The target is a UPF0175 family protein from Archaea.

Target sequence: MSQLISVRLPEDIHTELDHLSKAEDKDKSAIIRELLTRGIKEKRLDKAIELYSQGKITLWKAARTADVSLWKIIEVLREKHVELQYGPEELKEDLKALEESP

Starting binder sequence: SAAEIAKRMTPGSKAEIYFRRGVAIIIIIEALARQGRLPPAEARRIAAEFRRFVDAVEREPDPDAVERGFYALLRAHPRLVELLREVLREALAQ

All structures and effects on binding described here are computed by a model, not measured.

## Step 1: L84V

The binder edit L84V, in helix 5, scores below the starting design, which remains the baseline. The binder's L84 rests against target L91, and with valine in its place the model finds no reliable pose for the complex. The shorter side chain may fail to reach that leucine, though there are no new contacts to confirm this.

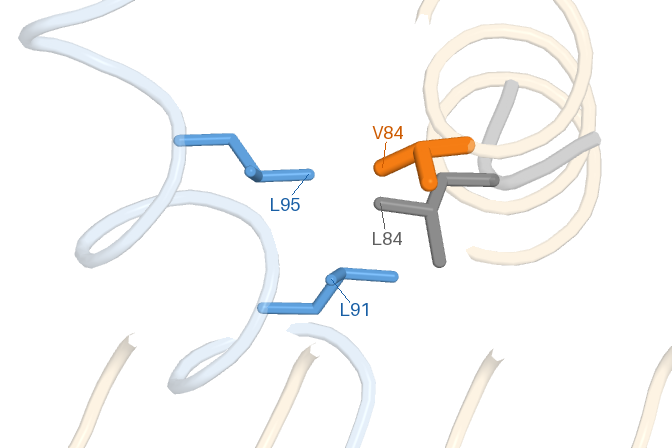
L84V is shown near target L91 and L95, with the old side chain in gray, the new one in orange and target residues in blue. Throughout, dashed lines are the polar contacts of just the one model drawn; some don't hold up in repeat predictions, and the text doesn't count them.

## Step 2: M9Q

With M9Q, in the loop after helix 1, computed binding is about unchanged, and the baseline stays. Methionine lies against target W60, whereas glutamine only grazes target T58 and W60. Binder I5 and A6 also lose touch with W60, and binder I27 with target L84, which suggests that these contacts contribute little here.

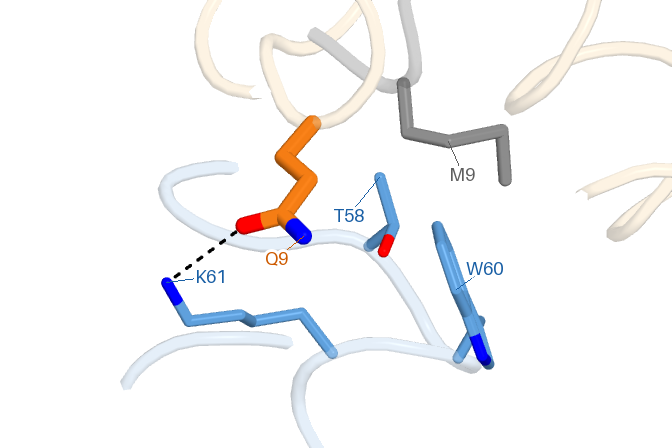
M9Q is shown beside target T58, W60 and K61, with the old binder laid onto the new pose.

## Step 3: F19D

F19D, in helix 2, is predicted to destabilize the complex and is dropped. Phenylalanine covers target L59 and W60, while the aspartate variant has no dependable pose. A likely cause is the cost of taking a negative charge out of water and placing it against nonpolar side chains.

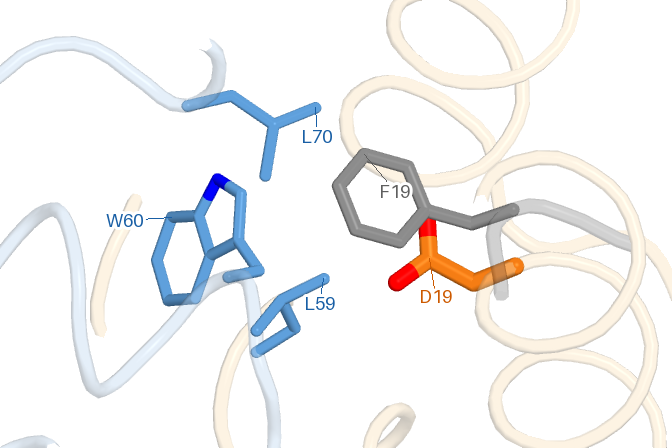
F19D appears with target L59, W60 and L70.

## Step 4: L88F

Computed binding goes down with L88F, so leucine stays at this helix 5 position. It nestles among target P88, L91, K92 and L95, and the model cannot settle on a pose once it is replaced. Phenylalanine is also hydrophobic, but its broad, rigid ring probably fits this spot less well.

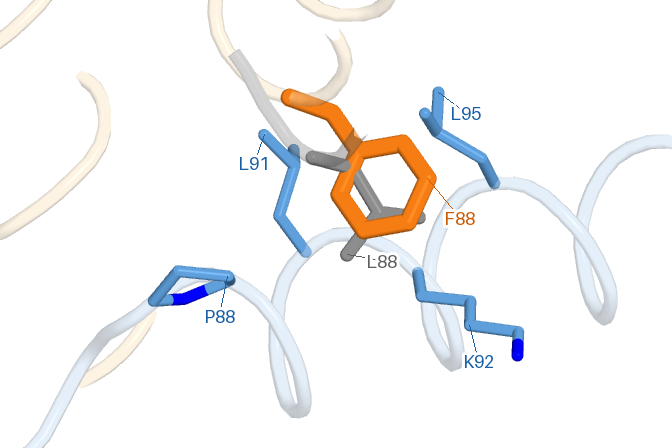
L88F is drawn among target P88, L91, K92 and L95.

## Step 5: I27W

I27W, in helix 2, scores above the baseline and is carried forward. Isoleucine touches target I74 and L84, and tryptophan keeps both while reaching target R78. The large indole ring plausibly helps by covering more surface, since aromatic rings sit well against arginine side chains.

Nearby contacts shift too. Binder F19 gains target L70, binder V54 gains target W71, and binder R20 forms a hydrogen bond to the backbone of target L84. Binder V23 and A24 lose target L59 and L84, respectively.

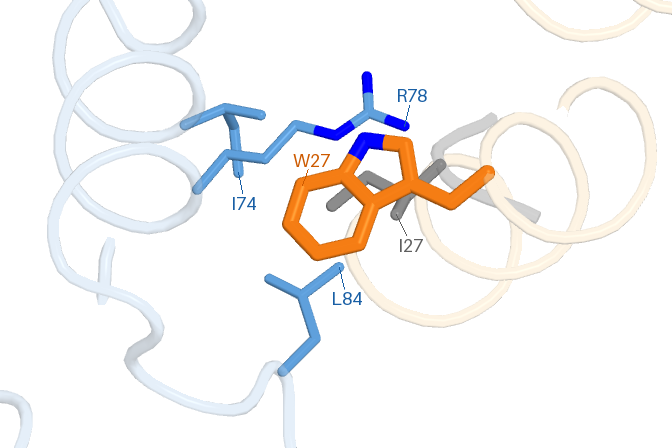
I27W is shown with target I74, R78 and L84.

## Step 6: L88K

L88K scores below the new baseline and is set aside. Lysine still touches target L91, K92 and L95 but gives up target P88, which binder L92 now contacts. Its slender chain and charged tip seem a poor substitute for a branched hydrocarbon. Together with L88F, this suggests that both shape and nonpolar character matter here.

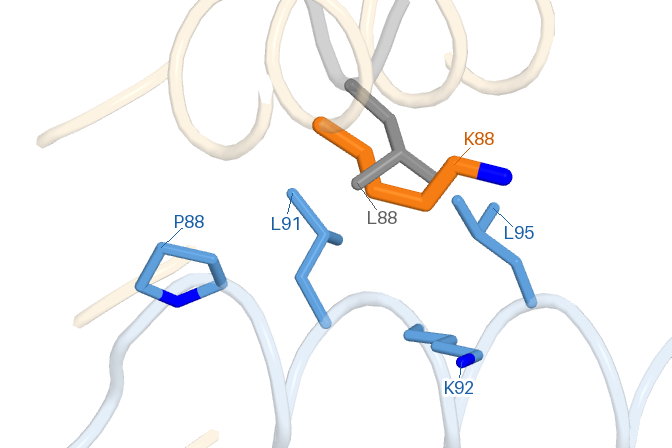
L88K appears among target P88, L91, K92 and L95.

## Step 7: E16W

With E16W, in helix 2, computed binding goes down sharply, and the edit is dropped. In the baseline, the glutamate lies against target T58, L59 and W60 and accepts a hydrogen bond from the L59 backbone. The tryptophan variant yields no trustworthy pose. Its ring cannot accept that bond and may be too bulky for the site.

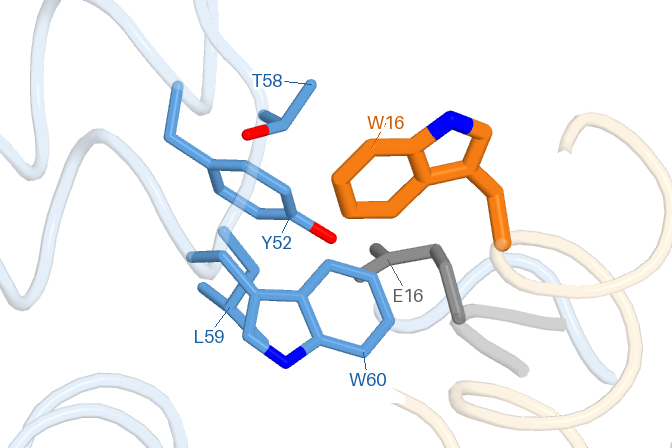
E16W is drawn beside target Y52, T58, L59 and W60.

## Step 8: A24L

A24L is predicted to destabilize the complex greatly, so alanine stays. This small residue in the middle of helix 2 sits against target Y86, and with leucine the model has no firm placement for the binder. Alanine at an interface often marks a close approach between chains, which a larger side chain could disturb.

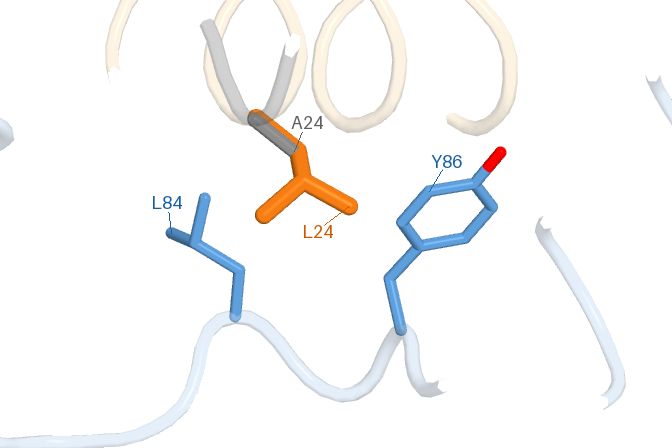
A24L is shown next to target L84 and Y86.

## Step 9: A24T

At the same position, A24T scores below the baseline and is not kept. Threonine still meets target Y86, but binder I28 loses that ring, binder R21 loses its salt bridge to target E93, and binder F70 parts from target D94. Even a modestly larger, more polar side chain appears to unsettle the surrounding interface.

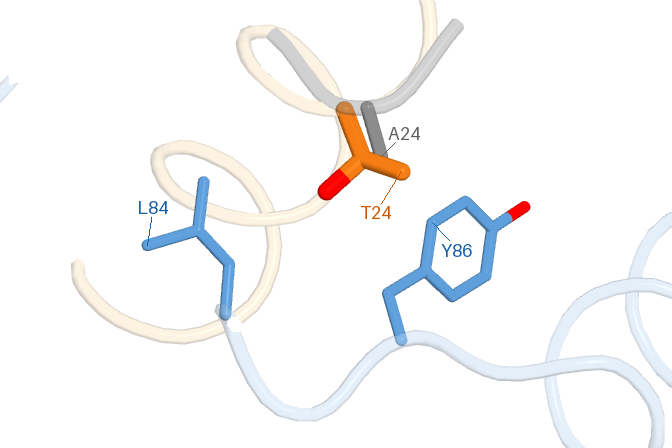
A24T appears beside target L84 and Y86.

## Step 10: E16Y

E16Y scores far below the baseline, which keeps its glutamate. Tyrosine retains contact with target T58 and W60 and a hydrogen bond to the backbone of target L59, but no longer packs against L59. That small difference does not explain so large a drop. With E16W, it suggests that a slim, negatively charged side chain suits the site better than an aromatic one.

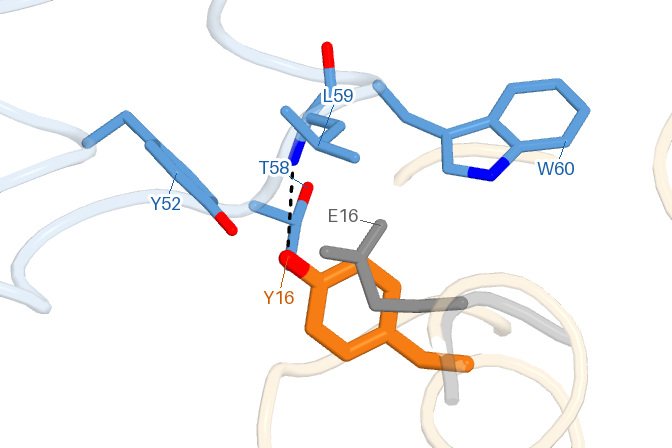
E16Y is shown with target Y52, T58, L59 and W60.

## Step 11: A2E

Computed binding goes up with A2E, and the baseline becomes A2E/I27W. Alanine, near the start of helix 1, has no lasting contact with the target. Glutamate reaches target W60 and forms a salt bridge with target R64, while binder R21 gains contact with target E90. The benefit plausibly comes from giving an unused position a charge that complements the target's arginine.

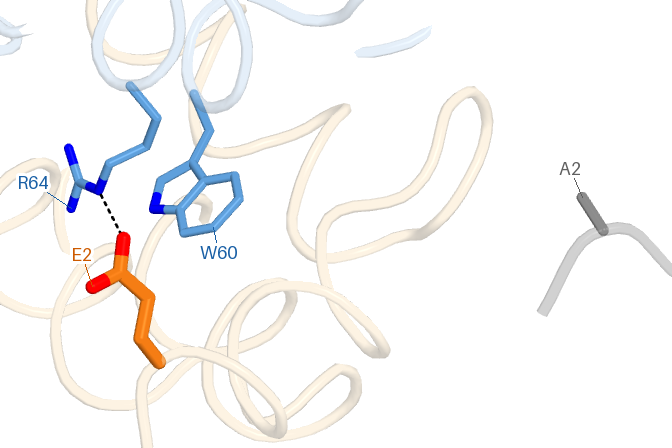
A2E is shown near target W60 and R64, with the old binder laid onto the new pose.

## Step 12: F70Q

F70Q, in helix 4, is predicted to destabilize the complex and is discarded. Phenylalanine leans on target D94, whereas glutamine makes no consistent target contact. In helix 2, R20 loses its hydrogen bond to target L84, R21 loses target E90, and I25 loses target Y86. New contacts from binder R75 and L84 do not make up the difference. The ring may help hold helix 2 in position.

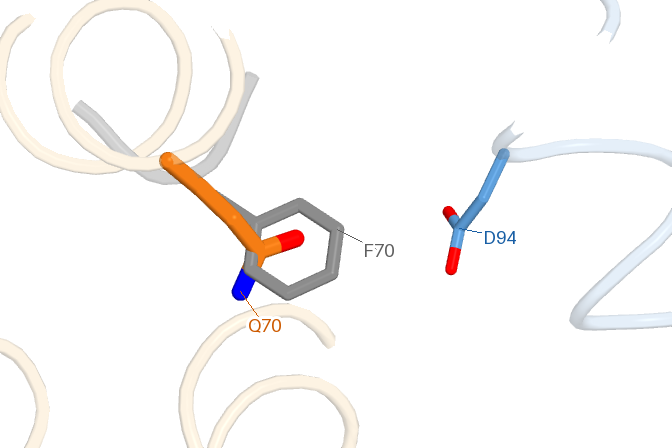
F70Q is drawn with target D94.

## Step 13: A6Q

A6Q scores about level with the baseline and is not adopted. Alanine and glutamine both touch target W60 from helix 1, and no other contact changes. The position seems to have room for a longer polar side chain without offering it a new partner.

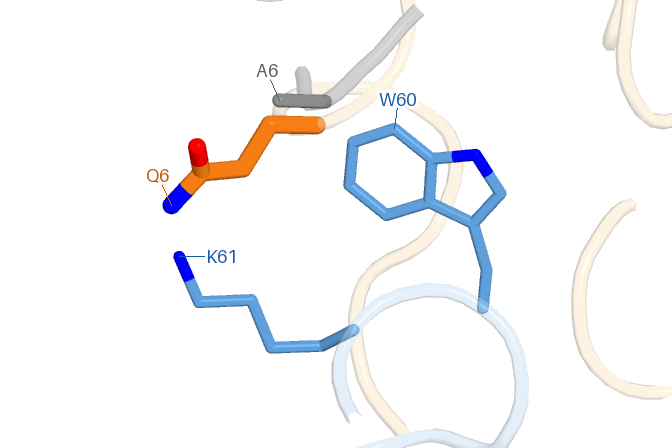
A6Q appears next to target W60 and K61.

## Step 14: A24V

With A24V, computed binding goes down steeply, and the baseline stands. Valine touches target L84 and Y86, as alanine does in this baseline. However, binder F19 loses target W60, binder R21 loses target E90, and binder R20 loses its hydrogen bond to the backbone of target Q85. Although binder L84 gains target L95, the added bulk probably shifts helix 2 out of its preferred seat.

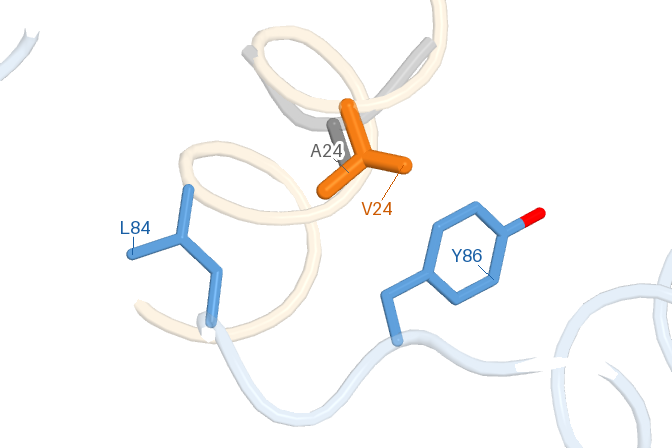
A24V is drawn beside target L84 and Y86.

## Step 15: F19Q

F19Q is predicted to stabilize the complex and joins the baseline. Phenylalanine presses on target L59, W60 and L70, which glutamine only brushes, so the local contacts do not explain the gain. Elsewhere, binder P11 gains target I57, binder D55 gains target W71, and binder E58 forms a hydrogen bond to target W60. Binder V23 and E58 lose target W71 and L70, respectively.

Removing the ring may let neighboring residues settle more favorably. F19D also removes it, on an earlier baseline, so glutamine's lack of charge or greater length may be what separates the two outcomes.

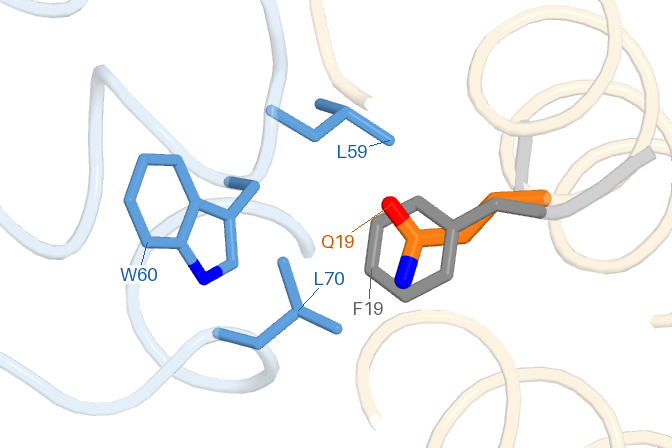
F19Q is shown with target L59, W60 and L70.

## Step 16: A24Y

A24Y scores below the baseline and is left out. Tyrosine keeps target L84 and Y86 and adds target G87. Binder R20 trades its packing against target L84 for target Y52 and L59, and binder R21 loses target E90 and the salt bridge to E93. As with the other replacements for this alanine, extra volume seems disruptive, though the penalty does not simply grow with size.

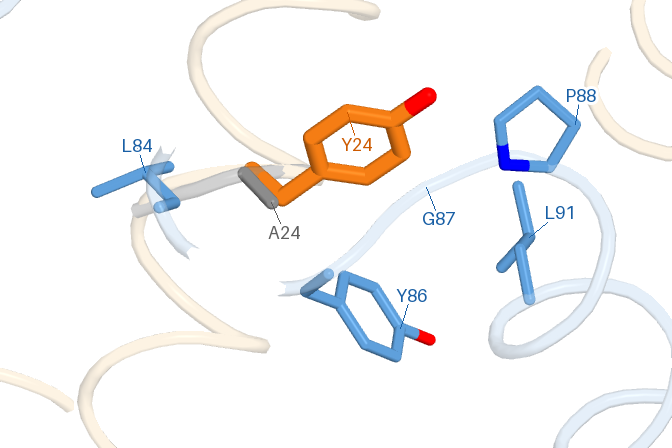
A24Y appears with target L84, Y86, G87, P88 and L91.

## Step 17: R21Y

Computed binding holds about steady with R21Y, in helix 2, and the baseline keeps arginine. Tyrosine preserves the packing against target Y86, E90 and D94 but forfeits the salt bridges to target E93 and D94. Either those charge pairs add little, or the ring's packing compensates for them.

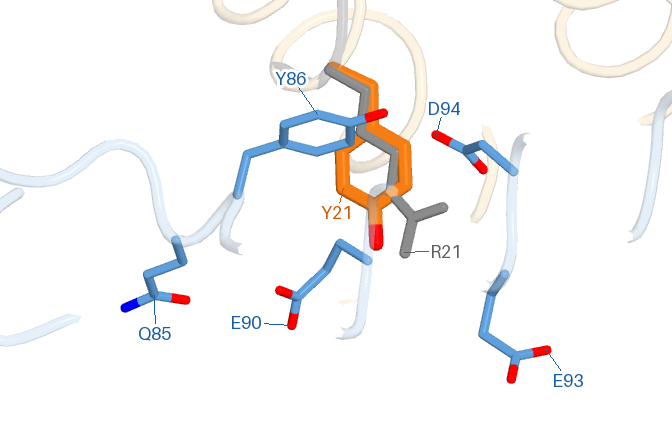
R21Y is drawn among target Q85, Y86, E90, E93 and D94.

## The final design and what the target wants

The best design is A2E/F19Q/I27W, which scores far above the start and has a confidently predicted interface.

Final binder sequence: SEAEIAKRMTPGSKAEIYQRRGVAIIWIIEALARQGRLPPAEARRIAAEFRRFVDAVEREPDPDAVERGFYALLRAHPRLVELLREVLREALAQ

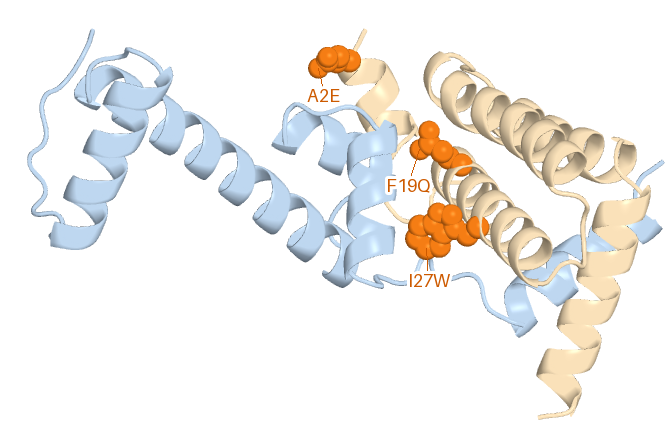
The whole final complex shows the target in pale blue, the binder in pale orange and the side chains changed by A2E/F19Q/I27W as orange spheres.

The predictions favor a binder whose helix 2 sits close against target L84 and Y86, with binder R20 hydrogen bonding to the target backbone. Along that helix, they prefer glutamate at 16, neutral glutamine at 19, small alanine at 24, and a broad tryptophan at 27, which in the final model spans target I74, L77, R78 and L84.

Binder helices 4 and 5 supply a largely hydrophobic face for the target stretch from P88 to L98, where the predictions favor phenylalanine at binder position 70 and leucines at 84 and 88. Glutamate is also preferred at binder position 2, although its salt bridge to target R64 is not among the final model's steady contacts. Binder positions 6, 9 and 21 each tolerate the one alternative tried.

The predictions argue against enlarging binder position 24 or placing an aromatic ring at 16, where the largest losses occur. They also disfavor aspartate at 19, glutamine at 70, the shorter valine at 84, and phenylalanine or lysine at 88.